Side-chain replacements in a nanobody against an Rv3235 family protein

The target, an Rv3235 family protein from Saccharothrix, or possibly one domain of it: MDARHFLFPLVEALSGRRPPRQLSGAFAPRALTTVAAAATPTRTRLGRYRLCHVSPDAAELAGTLHMPTKVRAFAARVERQGSRWHCTEFHLLP

The starting binder, a nanobody of 112 residues: EVQLVESGGGLVQAGGSLRLSCVASGITLSRKFLAWYRQPPGNERDWVATIGSRVPFYADSVKGRFTVSRDNAKNTLYLQMNSLEPEDTATYYCWDLRSNIWGQGTLVTVSS

Co-folded model of the target and the binder:
């Protein structure tokens, strides 16, 4: 599973370059709600990130987003259902 | 009542080490995401480290020197700080993602 599958569309949505609802194929509704609430029409760049499996069917994803005013941490959970992986939780940390 | 209580701060010389603890009461610490932040004197609160169920992620300024860990049985989050520098001087706070609660902070002062 490639973390960029989630992170590149996520960064586009957070920066206002993609509507968050276009992520519905890869993001659960609760995660989409968080992305929509955090989205702002500002430049946002993906920083360092790490994906680590916590089970065969679940992984945690953590990293940073570089915004014009500050660097913010994010945390996410991705889970496999059948053959597909979905982001089930996304959090932009204060 | 739900509280996060940080401890272990103090005065230490540059190059020294400290171990901070954050104990939760009235709530079980999230098995998901917990974080350490710090607020240097006269500055805004900055992110230091995040830990998920077991895997940590660090700010560039502390990577390799700080280690975050958790002990779910003791409802406690830890921050081991090694090779401390004067720039690490700050009040350190733990933060629980689920409850969005901050602790009161513990002051770390690193002298040169």
């Amino acid at each position: 599973m490639d973390a960029r599958h989630f992170l590149f569309p996520l960064v586009e949505a957070l920066s206002g370059r993609r509507p968050p609802r276009q992520l519905s194929g890869a993001f659960a509704p609760r995660a989409l709600t968080t992305v929509a609430a955090a989205a702002t029409p500002t430049r946002t760049r993906l920083g360092r990130y790490r994906l680590c499996h916590v089970s065969p069917d679940a992984a945690e994803l953590a990293g940073t987003l570089h915004m014009p005013t500050k660097v913010r941490a994010f945390a996410a959970r991705v889970e496999r259902q059948g053959s597909r992986w979905h982001c089930t939780e996304f959090h932009l940390l204060p | 009542e739900v509280q996060l209580v940080e401890s272990g701060g103090g005065l230490v010389q540059a190059g020294g080490s400290l171990r901070l603890s954050c104990v939760a009461s009235g709530i079980t610490l999230s098995r998901k995401f917990l974080a350490w932040y710090r607020q240097p004197p006269g500055n805004e609160r900055d992110w230091v480290a995040t830990i998920g169920s077991r895997v940590p992620f660090y700010a560039d300024s502390v990577k390799g020197r700080f280690t975050v860990s958790r002990d779910n049985a003791k409802n406690t989050l830890y921050l081991q700080m090694n090779s401390l520098e004067p720039e690490d001087t700050a009040t350190y706070y733990c933060w629980d993602l689920r409850s969005n609660i901050w602790g009161q902070g513990t002051l770390v002062t690193v002298s040169s």

The site is mostly strands, running through target residues R48 to V54, E60 to T64, A73 to R77, and E89 and H91, with L93 and P94 in a loop at the chain's end. The binder meets it with all three CDR loops and part of its framework. Numbering is sequential along each chain and follows no antibody scheme.

Every structure and binding effect here comes from computation, not experiment. Each variant is compared with its parent, the best design up to that point, and all replacements are in the binder.

1. What happens when F33H in CDR1 is combined with G52R and V55Y in CDR2? The variant ranks far lower and is dropped. In the parent, F33 lies against target E60, A75, A76 and H91, G52 grazes target E60, and V55 rests on target C52. The variant has no reliable pose, so new contacts cannot be read. A more polar ring and two bulkier side chains could each disturb the fit.

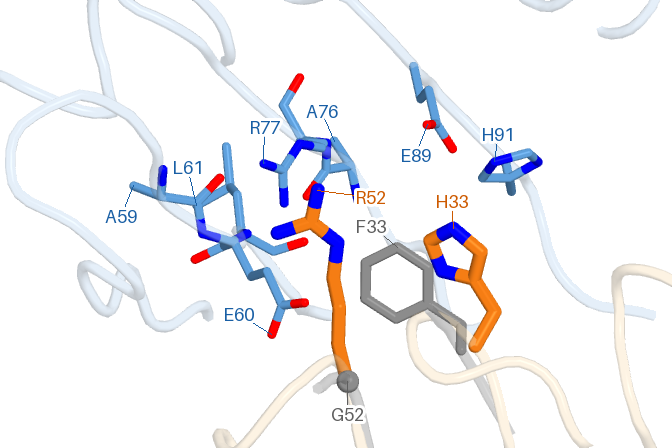
F33H and G52R laid onto the parent's pose near target E60, A76 and H91, with old side chains gray, new ones orange and target residues blue. In every panel, a dashed line is a polar contact in that particular model; the text goes by what most predictions agree on, which may be fewer bonds.

2. How does K32L in CDR1 fare alongside R54K and F57L in CDR2? The trio comes out far behind in the prediction. Leucine cannot keep K32's salt bridge to target E89, and K54 lacks the arginine's hydrogen bond to the backbone of target V54. F57 covered target R48, Y49, R50, A62 and G63, whereas the smaller L57 reaches only the last two. Binder F33 also loses packing, and the blame cannot be divided.

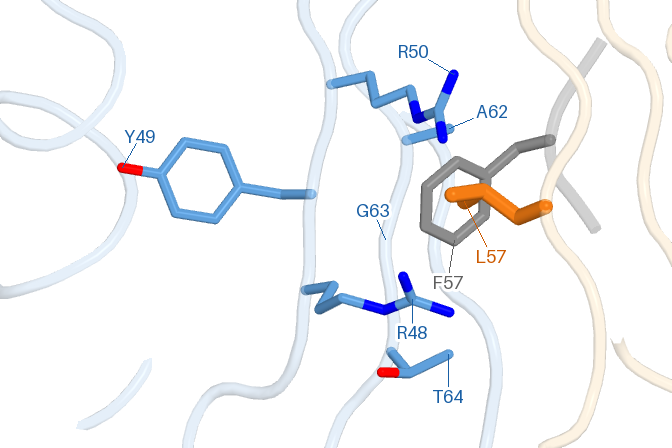
F57L beside target R48, Y49, R50, A62 and G63.

3. What about R54Y in CDR2, with W95A and L97T in CDR3? This variant ranks lower. Y54 leans on target V54 in place of a hydrogen bond, A95 gives up the tryptophan's contact with target L93 and P94, and T97 shifts from target H91 to P94. The salt bridge to target E89 passes from binder K32 to R98. Losing the large ring over a nonpolar patch is a plausible cost, though it is not tested alone.

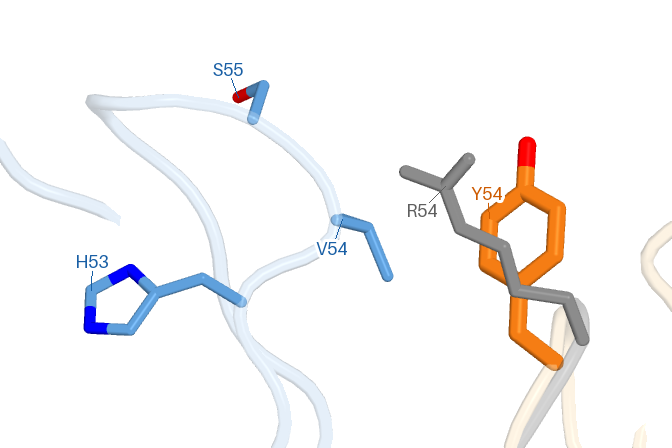
R54Y near target H53, V54 and S55.

4. What does one added hydroxyl do, in the CDR2 replacement F57Y? It comes out behind in the prediction. The tyrosine still covers target Y49, R50, A62 and G63, but trades packing on target R48 for a hydrogen bond to its backbone. That bond may not repay the cost of taking a polar group out of water, which suggests that this spot prefers a plain aromatic ring.

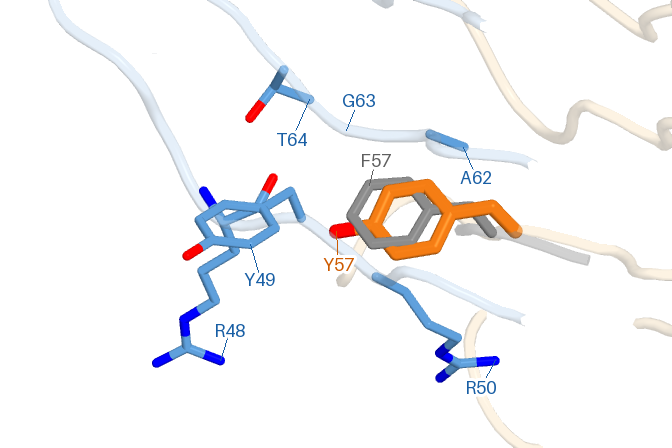
F57Y among target R48, Y49, R50, A62 and G63.

5. Does it matter which positive residue sits at CDR1 position 32, as K32R asks? The arginine ranks higher and becomes the parent. Unlike the lysine, which paired with target E89, it makes no lasting contact. Instead, binder R31 gains a backbone hydrogen bond to target R77, and binder F33 extends onto target R77 and E89, while framework W102 leaves target P94. The benefit seems indirect, perhaps a better seating of CDR1.

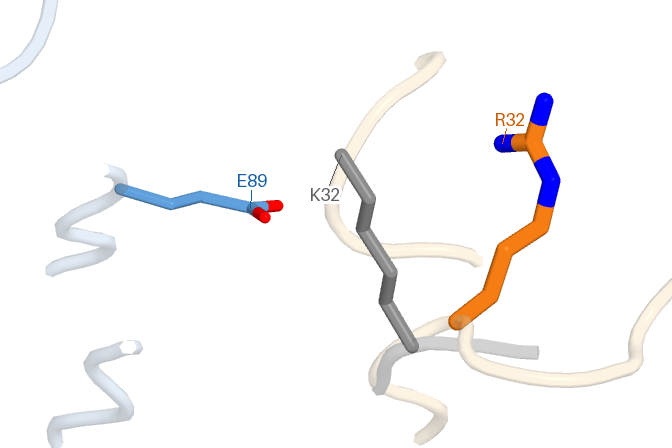
K32R beside target E89.

6. What follows from R31Y, G52K and R98S, one in each CDR? The variant falls far behind in the prediction. K52 forms a salt bridge with target E60, but Y31 loses the backbone bond to target R77, and S98 loses the arginine's salt bridge to target E89. Binder F33 comes away from target E60, A76 and R77 and picks up L93. The long lysine may be displacing that ring, though three simultaneous changes leave the cause open.

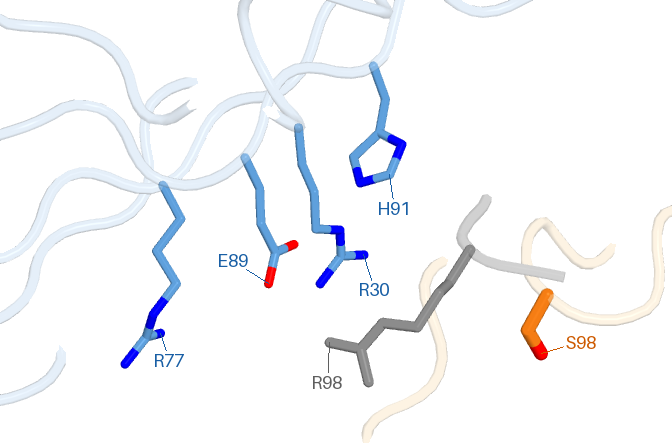
R98S near target R30, R77, E89 and H91.

7. What is the effect of A35P, at the end of CDR1? It ranks far lower. Alanine and proline both only brush target L93, yet nearby binder F33 loses its hold on target R77, E89 and H91. Proline restricts the backbone and cannot donate a backbone hydrogen bond, so it probably distorts the strand that positions F33.

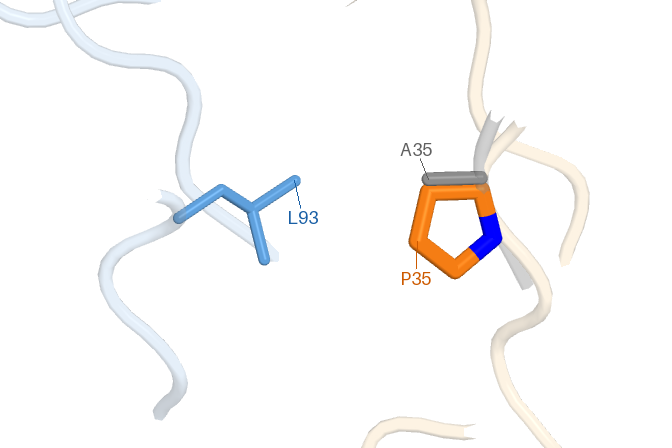
A35P next to target L93.

8. How does a proline fare in CDR3, as L97P? The variant ranks about level, and the parent stays. Leucine touches target H91 and L93, while proline keeps only H91. Elsewhere, binder T50 settles on target L93 and W102 returns to target P94, which may offset the loss.

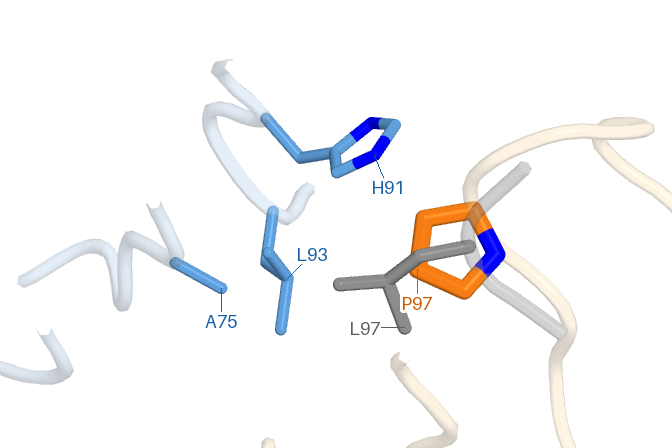
L97P near target A75, H91 and L93.

9. What does G52N do in CDR2, with nothing else changed? It comes out far behind in the prediction. Where glycine scarcely reached target E60, asparagine presses against it and forms a hydrogen bond. However, binder F33 loses target E60 and A76, and binder R31 loses its bond to target R77. A side chain here appears to take up room that CDR1 needs, costing more than its own contact gains.

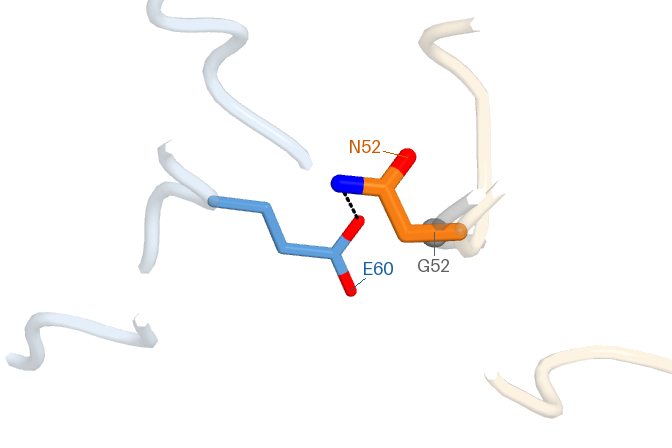
G52N beside target E60.

10. What if a CDR2 side chain is shortened, with V55A? The ranking hardly moves, so valine stays. Its packing on target R50 and C52 gives way to a backbone hydrogen bond with that R50, and binder R54 moves onto target C52. The loop seems able to make up for a smaller residue here.

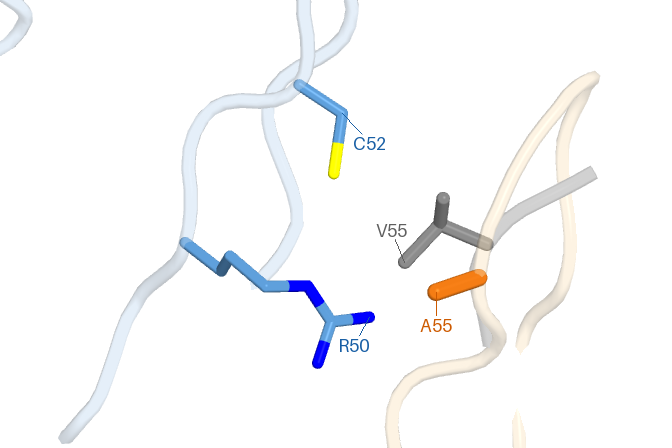
V55A near target R50 and C52.

11. And the neighboring CDR2 replacement, P56T? It comes out ahead in the prediction and is carried forward. Threonine keeps the proline's backbone hydrogen bond to target R50 and adds another through its hydroxyl. Binder R54 and V55 also gain backbone bonds to target E60, and V55 packs against it. The hydroxyl may help, but so may freeing the backbone from proline, which could let the loop lie closer to the target.

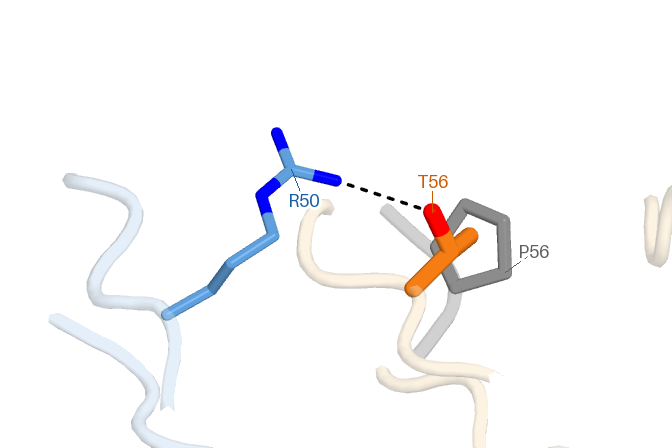
P56T beside target R50.

12. What comes of removing a CDR1 side chain with R31G? The variant ties roughly with its parent and is not kept. Glycine makes the same hydrogen bond to target R77 that arginine did. Because the bond comes from the binder's backbone, the side chain appears dispensable.

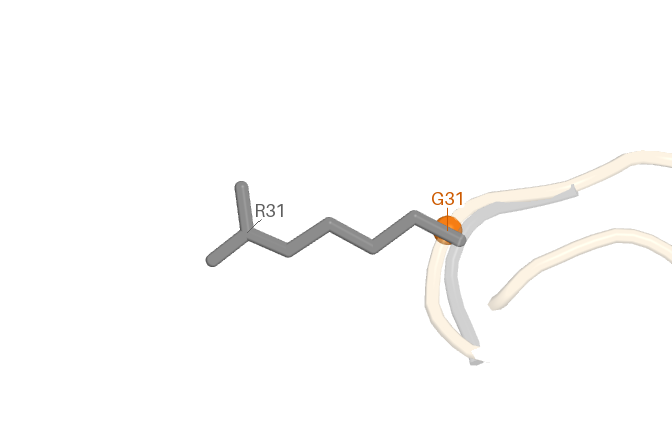
R31G, with no target residue close enough to be drawn.

13. How does L97P in CDR3 behave now that the parent carries T56? Again the two rank about the same, and leucine stays. Proline holds on to target H91 and gives up L93, this time with no gains elsewhere. That suggests the contact between this position and target L93 matters little.

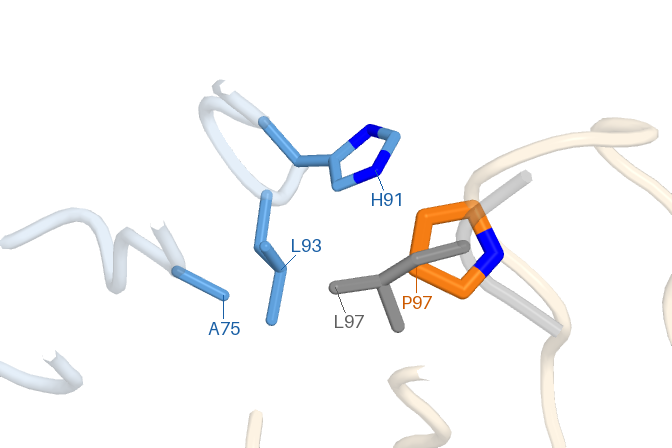
L97P in the T56 background, near target A75, H91 and L93.

14. What do G52D and Y58P in CDR2 do together with L97A in CDR3? They rank far lower, and no dependable pose emerges. In the parent, G52 and Y58 only skim target E60 and R48 respectively, while L97 rests on target H91 and L93. Aspartate would put a negative charge near that glutamate, proline could disrupt the strand beside binder F57, and alanine offers less packing. These possible costs cannot be separated.

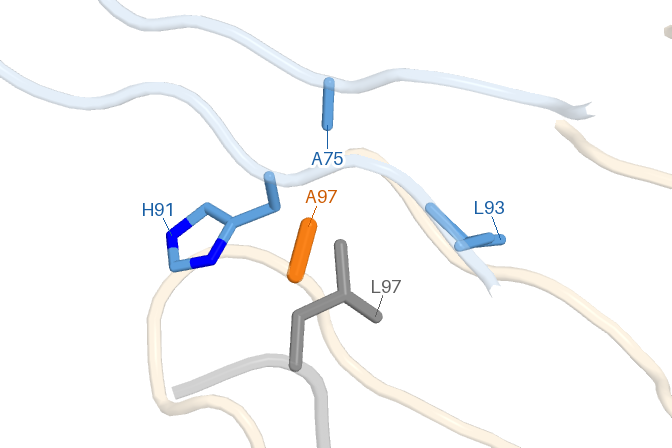
L97A near target A75, H91 and L93.

15. What happens when a polar CDR2 residue turns nonpolar, in S53L? The prediction is essentially unchanged, and serine is retained. Serine bonds to target E60 through both its backbone and its hydroxyl. Leucine keeps the backbone bond and leans on target V54, apparently an even exchange.

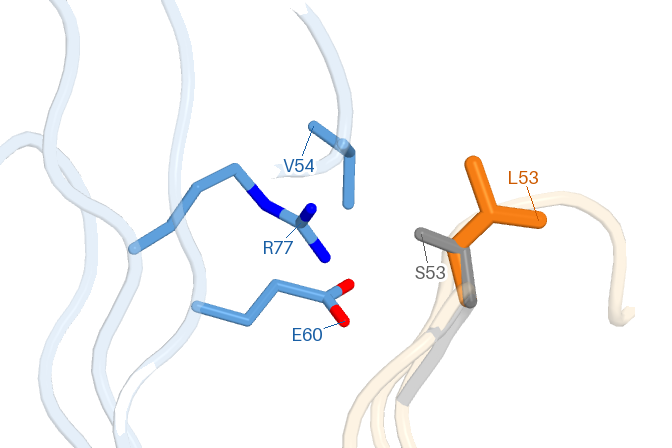
S53L among target V54, E60 and R77.

16. How does taking the charge off a CDR3 residue, with R98T, affect the design? It comes out about even, and the parent stands. Arginine pairs with target E89 but also sits near the like charges of target R30 and R77. Threonine only grazes target E89 and H91, and binder L97 gains a backbone bond to that histidine. The attraction and repulsion that disappear may roughly cancel.

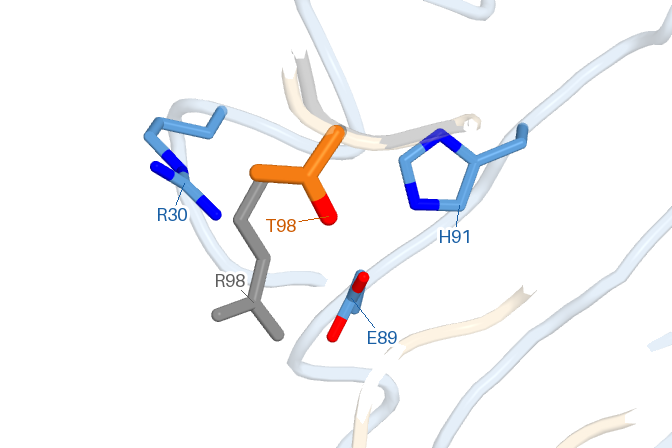
R98T near target R30, E89 and H91.

17. What results from T28S in CDR1, with L97P and N100K in CDR3? The variant ranks higher, and all three pass into the parent. Positions 28 and 100 make no lasting target contact before or after, and P97 now touches both target H91 and L93, as leucine did. Binder T50 gains target A62, while W95 loses target L93. These contacts do not explain the gain. L97P alone was neutral, so the other replacements or the combination may be responsible.

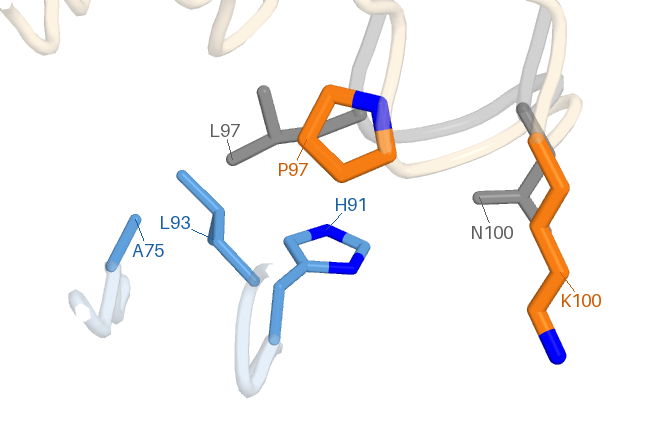
L97P and N100K, with target A75, H91 and L93.

18. Where does R32L in CDR1 lead when joined by G52A and R54P in CDR2? The variant ends up far behind in the prediction. Position 32 moves from the edge of target R77 onto E60, and A52 just reaches target A62. P54 rests on target C52, without the arginine's packing on target V54 or its backbone bond to target E60. Binder R31 loses target R77, and F33 loses both R77 and E89. This resembles the disturbance seen with G52N, although any of the three could contribute.

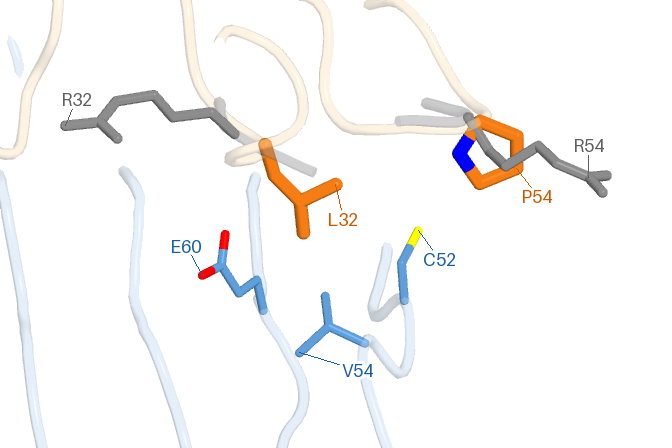
R54P and R32L near target C52, V54 and E60, with the old binder laid onto the new pose.

19. What does T56G do in CDR2? It ranks about level, so threonine remains. In this parent T56 has only slight contact with target R50, whereas glycine makes a backbone hydrogen bond to it. Binder Y58 gains a backbone bond to target R48, while binder T50 and R54 lose contacts. Since glycine does about as well, the earlier gain from P56T may owe more to removing proline than to adding a hydroxyl.

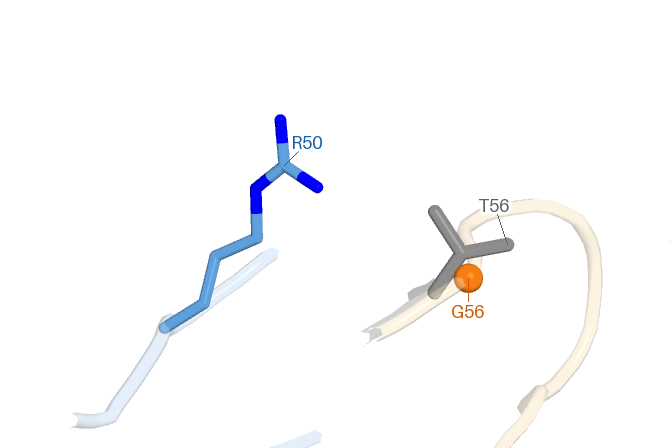
T56G beside target R50.

The best design overall is variant 17, which carries T28S, K32R, P56T, L97P and N100K. It ranks far higher than the starting binder, and its interface is predicted with confidence.

Its sequence: EVQLVESGGGLVQAGGSLRLSCVASGISLSRRFLAWYRQPPGNERDWVATIGSRVTFYADSVKGRFTVSRDNAKNTLYLQMNSLEPEDTATYYCWDPRSKIWGQGTLVTVSS

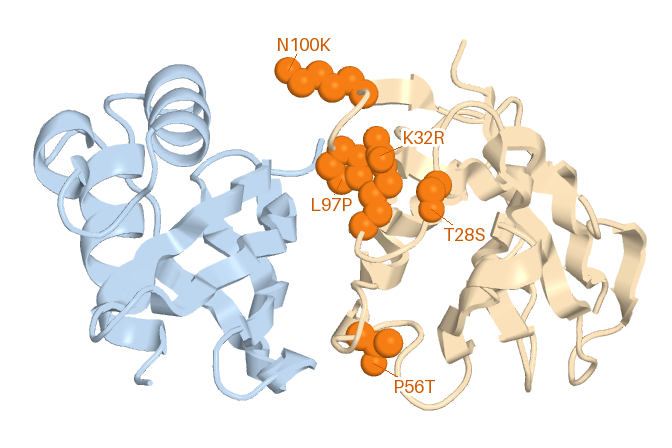
The final complex, with the target pale blue, the binder pale orange and the side chains that differ from the start as orange spheres.

What does this target want from a binder? The predictions favor broad aromatic packing across its strands. Binder F57 covers target R48 to R50, A62 and G63, and does better as phenylalanine than as tyrosine. Binder F33 spans target E60, A75 to R77 and E89. It is never replaced alone, but its contacts repeatedly erode in lower-ranking variants. Further aromatics complete the modelled interface, with binder W47 on target T64 and A73, and binder Y37, W95 and W102 on target P94, though none is tested individually.

Around those rings, the predictions favor backbone hydrogen bonds, from binder position 31 to target R77 and from positions 53 to 55 to target E60. They prefer arginine to lysine at binder position 32, and threonine to proline at 56, where glycine also serves. Binder positions 31, 53, 55, 97 and 98 each tolerate the single replacement tried there, even when it removes the salt bridge to target E89.

Above all, the predictions favor keeping glycine at binder position 52. Every variant with a side chain there ranks far lower, although only asparagine is tested alone. They also argue against proline at binder position 35, and against gaining a hydrogen bond or salt bridge at the expense of the packing around F33 and F57.